Side-chain recognition between a minibinder and SixA

The target is the phosphohistidine phosphatase SixA from Neisseriaceae.

Target sequence: MDLILWRHAEAEDSRNDMARRLTIKGQQQAKSSAQWLHQHLPNNFQVFCSEAVRAQQTAEFLKQPLTINKLLNPNSHPLNLATFLQQQNAASSTQIWVGHQPWIGQFCAYLLNGIWLPQQFWSVKKSAFWWFDVRFYQQRHQARLKVVLAPAALK

Starting binder sequence: MEDLRELKGRRADAILDMAAVIVDAWTVIEDGRRYYLFKVRQNGKVYRVKADASSLEILDIREIDQ

The two are predicted to dock like this:
Amino acid sequence: MDLILWRHAEAEDSRNDMARRLTIKGQQQAKSSAQWLHQHLPNNFQVFCSEAVRAQQTAEFLKQPLTINKLLNPNSHPLNLATFLQQQNAASSTQIWVGHQPWIGQFCAYLLNGIWLPQQFWSVKKSAFWWFDVRFYQQRHQARLKVVLAPAALK
Amino acid sequence: MEDLRELKGRRADAILDMAAVIVDAWTVIEDGRRYYLFKVRQNGKVYRVKADASSLEILDIREIDQ
């Protein structure tokens, strides 16, 4: 399966964390990431995002139906996401997961390492995404990194 | 325009601060230690980057043919 892990774009500061909206800069970041993804993704893909407004607003630039999944919320633990990934068991699917640090960087490390190492994480920039080819064998995953893009590389 | 090779000794996430794209990654084990190997594209050039998988410290950067 193709799995894209996409961190929400820049959001405004607010005391209501889950209601924080994208900044004008964040909207441009999300638009640029979505344009690149549309140029390289198949026509048929699923989009999952957290309940957070900033994640939904980021994902909306893909102009595809969104599936809200609370496992992608800011407080998620990477091992819960590993369980969810194993349940997907669909070799030909393409999925985009829009979520948050720190779990995105921790989950990227998990996919690269093939095992859970609790102190390992990647710094994933706002609106950056990691694209993996994930294959399953006997309840194990093998992940190959296909591309990482951050806003600095998008012009 | 910063040269990617100046990142030796930095964390591998620093690659993504420099208008560069990671286009392949895998792990290798050498003498019981795990390392990441990355292919990185920047300014029409391709590099192989080796990093310690625990610290993410960049140990080596070499320009390669595609």
């Amino acid at each position: 399966m193709d799995l894209i892990l996409w961190r929400h774009a820049e959001a405004e500061d607010s005391r209501n964390d889950m209601a924080r909206r994208l900044t004008i800069k964040g909207q441009q970041q999300a638009k640029s990431s979505a344009q690149w993804l549309h140029q390289h993704l198949p026509n048929n893909f699923q989009v999952f995002c957290s309940e957070a407004v900033r994640a939904q607003q980021t994902a909306e630039f893909l102009k595809q139906p969104l599936t809200i999944n609370k496992l992608l919320n800011p407080n998620s633990h990477p091992l819960n996401l590993a369980t969810f990934l194993q349940q997907q068991n669909a070799a030909s699917s393409t999925q985009i997961w829009v979520g948050h640090q720190p779990w995105i960087g921790q989950f990227c490390a998990y996919l690269l390492n093939g095992i859970w190492l609790p102190q390992q994480f990647w710094s994933v920039k706002k609106s950056a995404f990691w694209w993996f080819d994930v294959r399953f064998y006997q309840q194990r995953h093998q992940a190959r990194l296909k591309v990482v893009l951050a806003p600095a590389a998008l012009k | 325009m910063e040269d990617l090779r100046e990142l030796k000794g930095r964390r591998a996430d620093a690659i993504l601060d420099m208008a560069a794209v990671i286009v392949d990654a895998w792990t290798v084990i050498e003498d019981g230690r795990r390392y990441y190997l990355f292919k990185v594209r920047q300014n029409g050039k391709v590099y192989r980057v080796k990093a310690d998988a625990s610290s993410l410290e960049i140990l080596d950067i070499r320009e390669i043919d595609q």

All structures described here, and every gain, loss or absence of change, are computed estimates rather than measurements.

The predicted outcome of R34A for engagement of the target is a loss. R34, on the binder's second strand, only grazes target N113, yet the alanine mutant cannot be placed on the target with confidence. So slight a contact does not readily explain the loss, though the reach or charge of arginine may matter. The starting design remains the current lead.

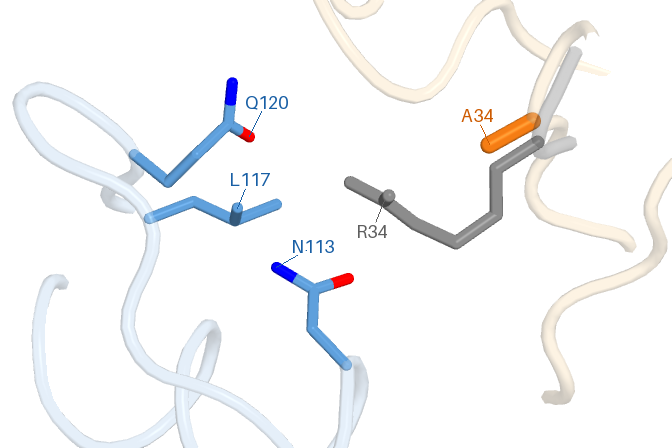
Binder mutation R34A is shown with target N113, L117 and Q120, with the old side chain in gray, the new one in orange and target residues in blue. Here and below, any dashes link polar atoms that lie close in one sampled model; the text counts only contacts that most of the models share.

Calculations indicate that S54I favors complex formation. In this binder loop, serine lightly touches target Q120, whereas isoleucine brushes both Q120 and L117. Elsewhere, binder R11 loses its hydrogen bond to the backbone of target F121. A nonpolar side chain near the target's leucine may account for the gain, although the contact is slight. This mutant becomes the current lead.

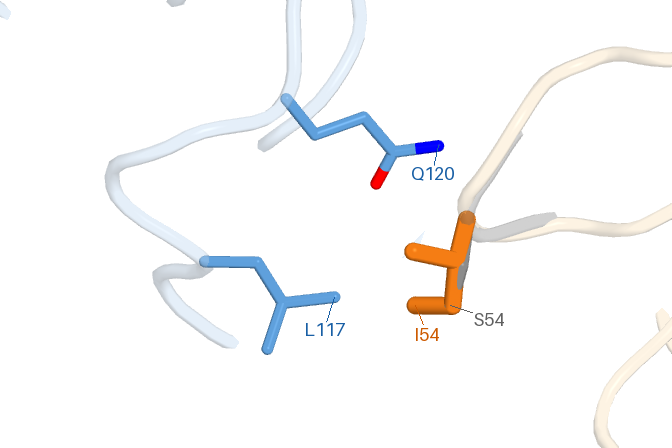
Binder mutation S54I is shown with target L117 and Q120.

After I22V, the predicted affinity is much lower. I22, on the binder's first strand, packs against target V148, and their backbones share a hydrogen bond. With valine, no reliable binding arrangement emerges. Valine has the same backbone groups and just one carbon fewer, which suggests that the pairing depends on a close side-chain fit. Isoleucine is retained.

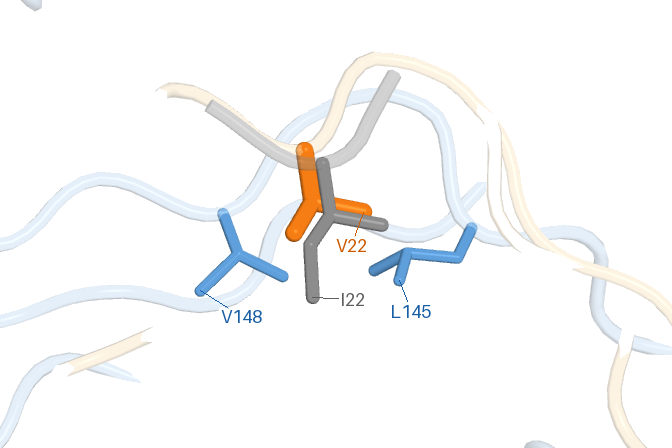
Binder mutation I22V is shown with target L145 and V148.

The computed effect of A12G on engagement is a loss. A12, in the binder's first helix, rests against target W122, while glycine scarcely reaches it. Binder R11 regains its hydrogen bond to target F121 and the backbone of binder I54 gains one to target Q120, but binder Y36 and A53 lose theirs to that glutamine. Removing the methyl group probably costs both packing and helix stability. Alanine stays.

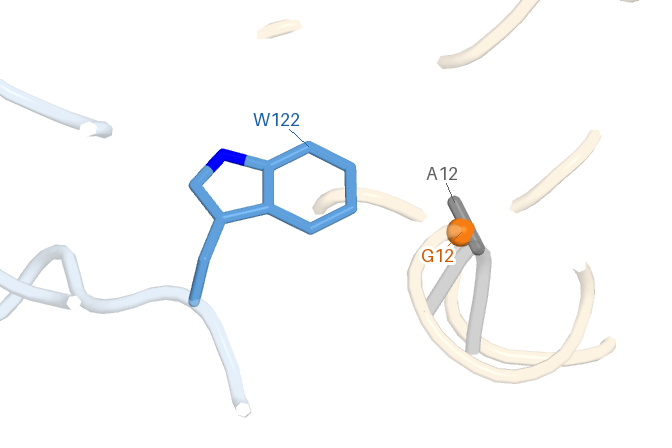
Binder mutation A12G is shown with target W122.

Calculations indicate that A20M strongly disfavors complex formation. A20 lies in a binder loop, in marginal contact with target A153, and the methionine mutant has no dependable placement on the target. The loop may be unable to accommodate a long side chain, but the contacts do not establish a cause. The mutation is dropped.

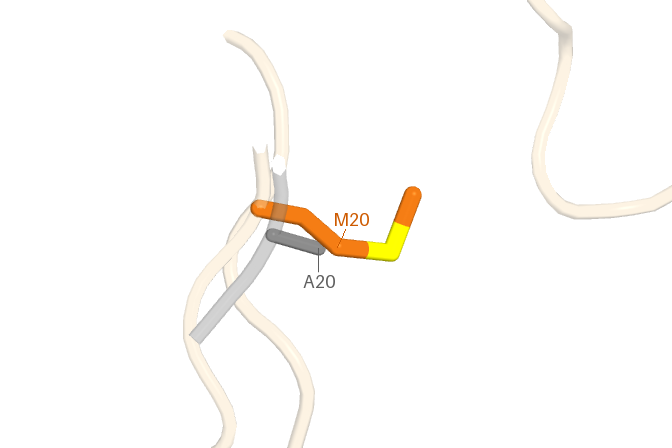
Binder mutation A20M is shown with no target residue near enough to be drawn.

After D13H, the modelled affinity is much lower. D13, in the binder's first helix, packs against target W122 and S123 and hydrogen-bonds to the S123 backbone. How the histidine mutant would sit on the target is uncertain. A compact carboxylate is a good partner for a backbone amide, and the bulkier ring probably cannot reproduce its geometry. Aspartate is kept.

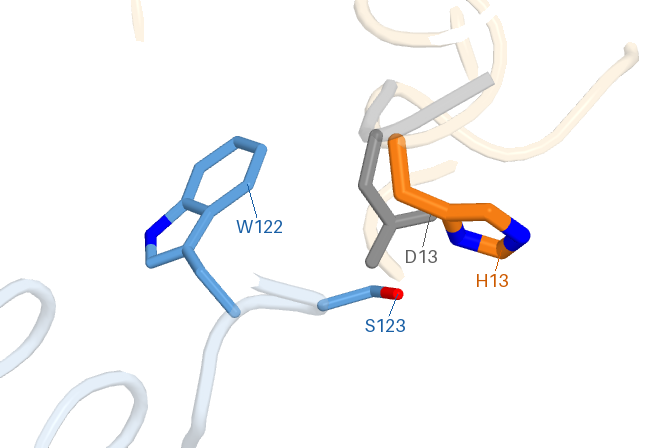
Binder mutation D13H is shown with target W122 and S123.

The predicted outcome of F38L is a large improvement in engagement. Phenylalanine, on the binder's second strand, packs against target W122, whereas leucine makes only glancing contact with it. Reduced contact does not in itself explain the gain. One possibility is that a smaller side chain, still nonpolar, lets the tryptophan settle better among the surrounding binder residues. F38L joins S54I in the current lead.

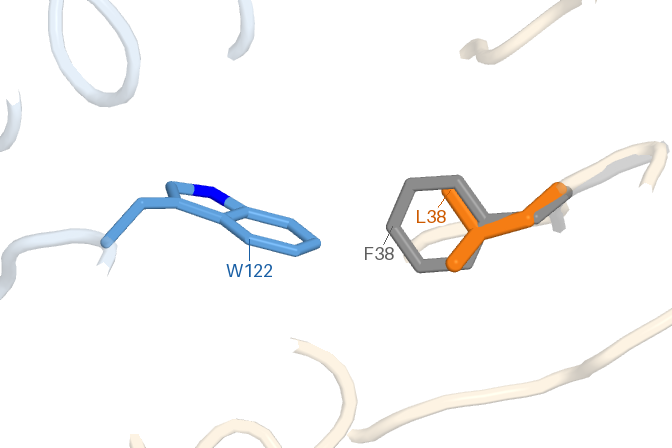
Binder mutation F38L is shown with target W122.

According to the calculations, T27M strongly disfavors the complex. In the current lead, T27 on the first strand hydrogen-bonds to the backbone of target L112. Methionine, lacking a hydroxyl, packs against target N113 instead. A backbone hydrogen bond also appears between binder A25 and target L145, but these additions apparently cannot replace a short, well-placed polar group. Threonine stays.

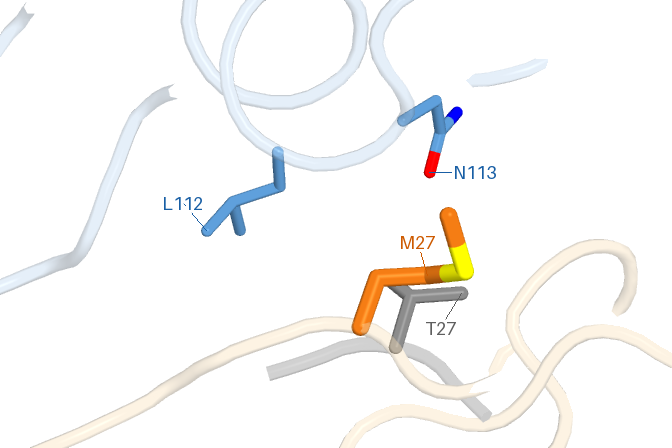
Binder mutation T27M is shown with target L112 and N113.

After D13M, the affinity is expected to be much lower. The mutation removes the helix aspartate that lies against target W122 and S123, and no trustworthy model of the complex results. Methionine is longer and is a poor hydrogen-bond partner for the S123 backbone. Together with D13H, this suggests that the site needs a short polar side chain. The current lead is unchanged.

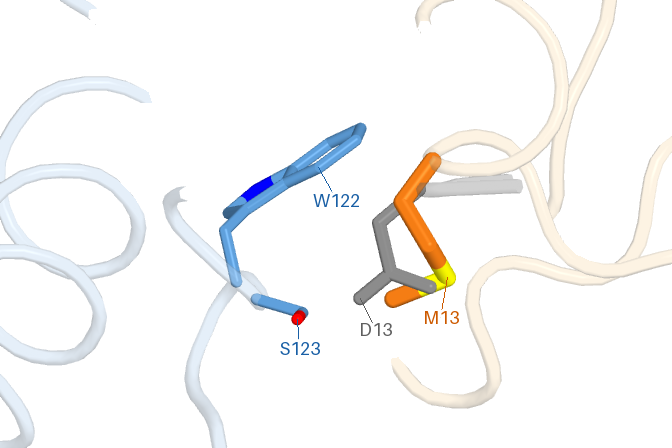
Binder mutation D13M is shown with target W122 and S123.

The computed outcome of V21I for engagement is essentially no change. At this position on the binder's first strand, valine and isoleucine both pack against target L149. Both are nonpolar, branched residues well suited to a strand, and the extra carbon seems to be tolerated without adding anything useful. The current lead keeps valine.

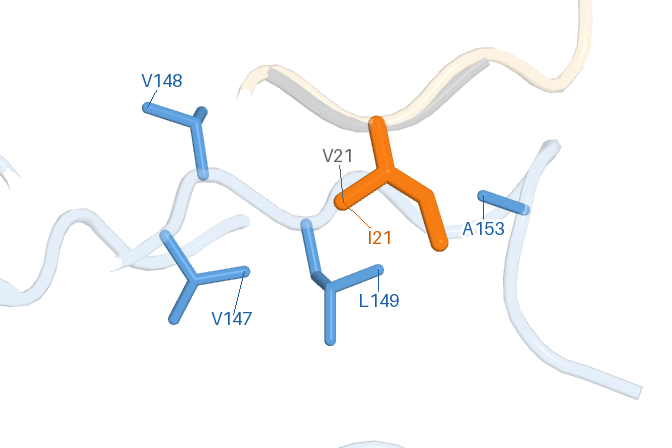
Binder mutation V21I is shown with target V147, V148, L149 and A153.

Calculations indicate that R34Y strongly disfavors complex formation. In the current lead, R34 on the second strand hydrogen-bonds to the backbone of target N113. Tyrosine gives up that bond and lies against target I115. Since alanine also fares poorly here, the position appears to prefer a long, flexible, positively charged hydrogen-bond donor. Arginine is retained.

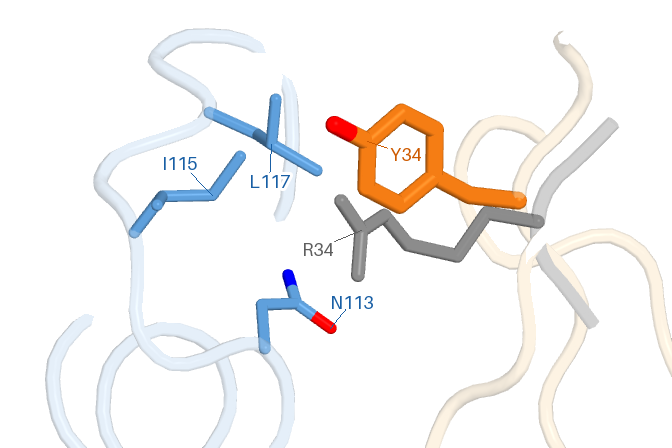
Binder mutation R34Y is shown with target N113, I115 and L117.

After A25G, the predicted affinity is higher. Alanine, on the binder's first strand, packs against target L145, while glycine forms a backbone-to-backbone hydrogen bond with it. Binder W26 now packs against target R144, binder R34 packs against target N113, and the backbone hydrogen bond to target Q120 passes from binder A53 to I54. Losing the methyl group plausibly lets the binder and target strands draw closer. A25G is carried forward with S54I and F38L.

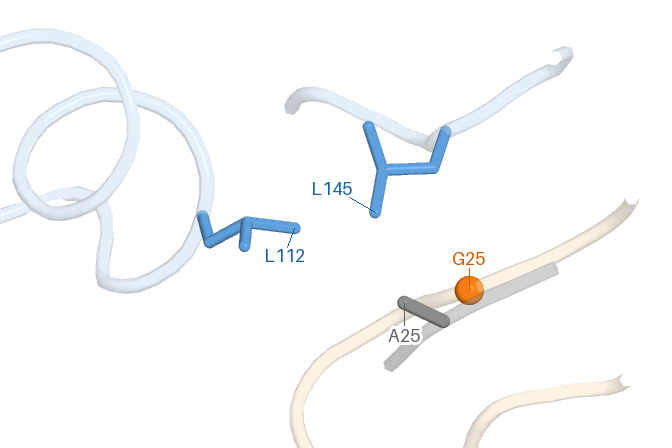
Binder mutation A25G is shown with target L112 and L145.

The modelled effect of L38K on engagement is a large loss. Leucine, on the binder's second strand, lightly touches target W122 and L145, and lysine packs more fully against W122. The likely cost is that a charged group must shed water to enter nonpolar surroundings. As with phenylalanine here, more contact with the tryptophan does not mean a better design. Leucine stays.

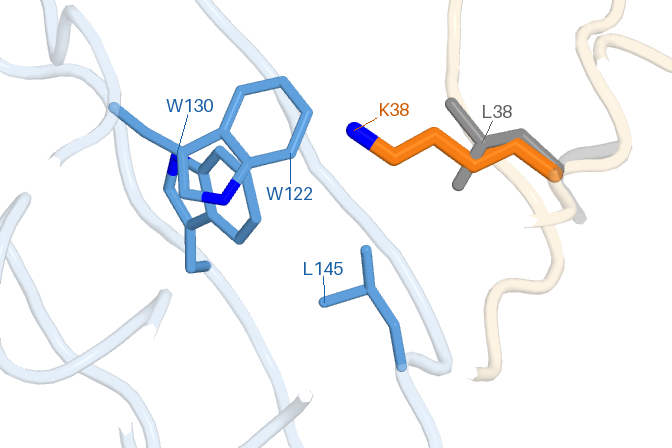
Binder mutation L38K is shown with target W122, W130 and L145.

Calculations indicate that D13N disfavors the complex. Asparagine preserves this helix position's packing against target W122 and S123 and its hydrogen bond to the S123 backbone, so the contacts do not explain the loss. The negative charge of aspartate may contribute something that a neutral amide cannot. The similar shape may be why the penalty is milder than for histidine or methionine. Aspartate is kept.

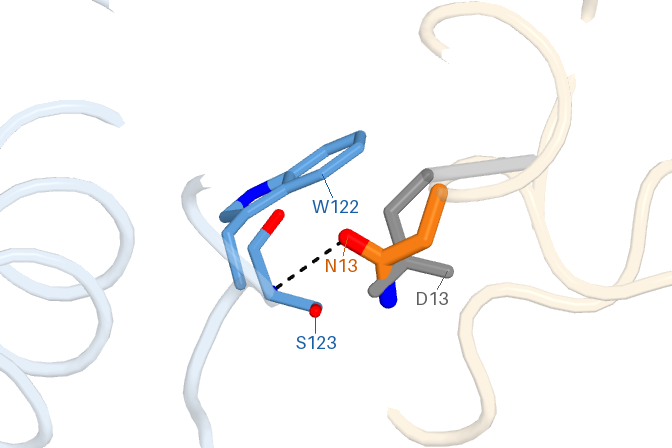
Binder mutation D13N is shown with target W122 and S123.

After A53F, the computed affinity is lower. Alanine, in a binder loop, only skims target N113 and Q120. Phenylalanine packs against target N113 and L117, and its backbone hydrogen-bonds to Q120. Along the binder's first strand, however, D24 loses its salt bridge with target R144, W26 its packing on that arginine, and G25 its backbone bond to target L145. The ring may gain its local contacts by shifting the binder away from these others. The mutation is set aside.

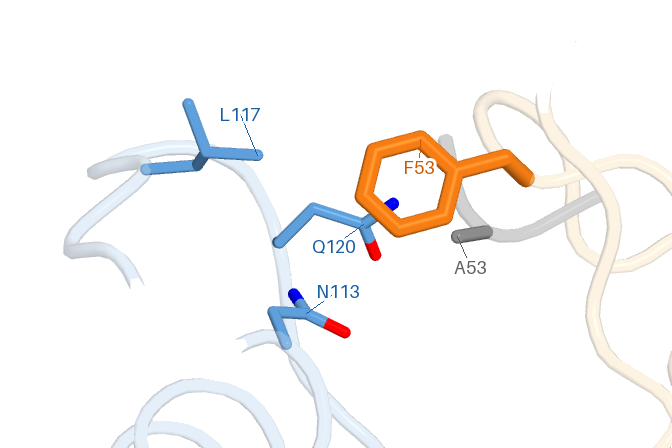
Binder mutation A53F is shown with target N113, L117 and Q120.

The predicted outcome of Y36D is little or no change in engagement. Tyrosine, on the binder's second strand, packs against target L112, N113 and W122 and hydrogen-bonds to N113. Aspartate keeps only the L112 contact. Binder T27 gains packing and a hydrogen bond with target N113, binder R34 loses its packing there, and the backbone bond to target Q120 returns from binder I54 to A53. The new contacts may offset those lost. Tyrosine is retained.

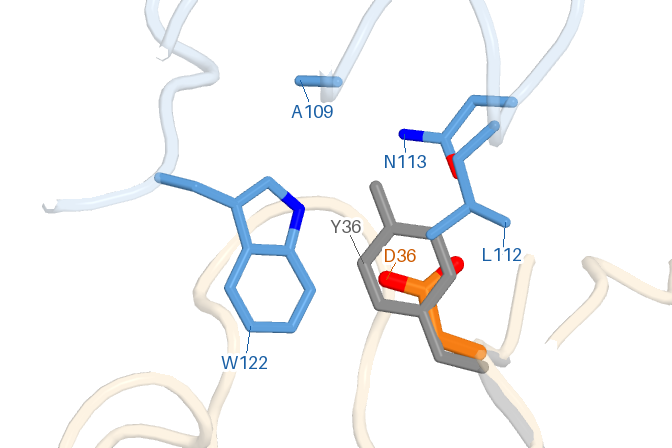
Binder mutation Y36D is shown with target A109, L112, N113 and W122.

The best design of the series carries S54I, F38L and A25G. It ranks far above the starting design, and its interface is predicted with confidence.

Final binder sequence: MEDLRELKGRRADAILDMAAVIVDGWTVIEDGRRYYLLKVRQNGKVYRVKADAISLEILDIREIDQ

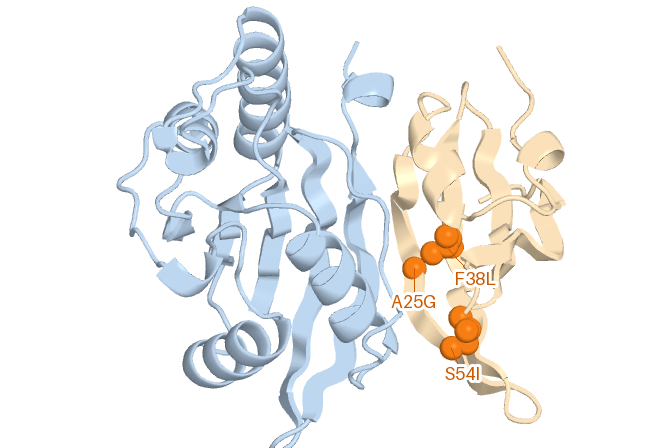
The whole final complex is shown with the target in pale blue, the binder in pale orange and the side chains that differ from the start as orange spheres.

The predictions favor a binder whose first strand pairs closely with the target strand running from R144 to L149. Binder I22 and G25 supply the backbone hydrogen bonds, with isoleucine strongly preferred to valine at 22 and glycine preferred to alanine at 25. Binder position 21 accepts either valine or isoleucine. Binder D24 and W26 engage target R144 in the model, although neither is varied.

Around target W122, the predictions favor side chains of modest size on the binder: alanine at 12, a short, negatively charged aspartate at 13, and a nonpolar leucine at 38. Near target L112 and N113, they favor side chains that can hydrogen-bond to the target backbone, namely binder T27 and R34. Isoleucine is preferred to serine at binder position 54, near target L117, while position 36 tolerates aspartate despite the extensive contacts of tyrosine.

On the binder, the predictions argue against trimming positions 12, 22 or 34, adding bulk at 13, 20, 27 or 53, and placing tyrosine at 34 or lysine at 38. Added local packing is generally a poor trade in these models when it costs a hydrogen bond to the target's backbone.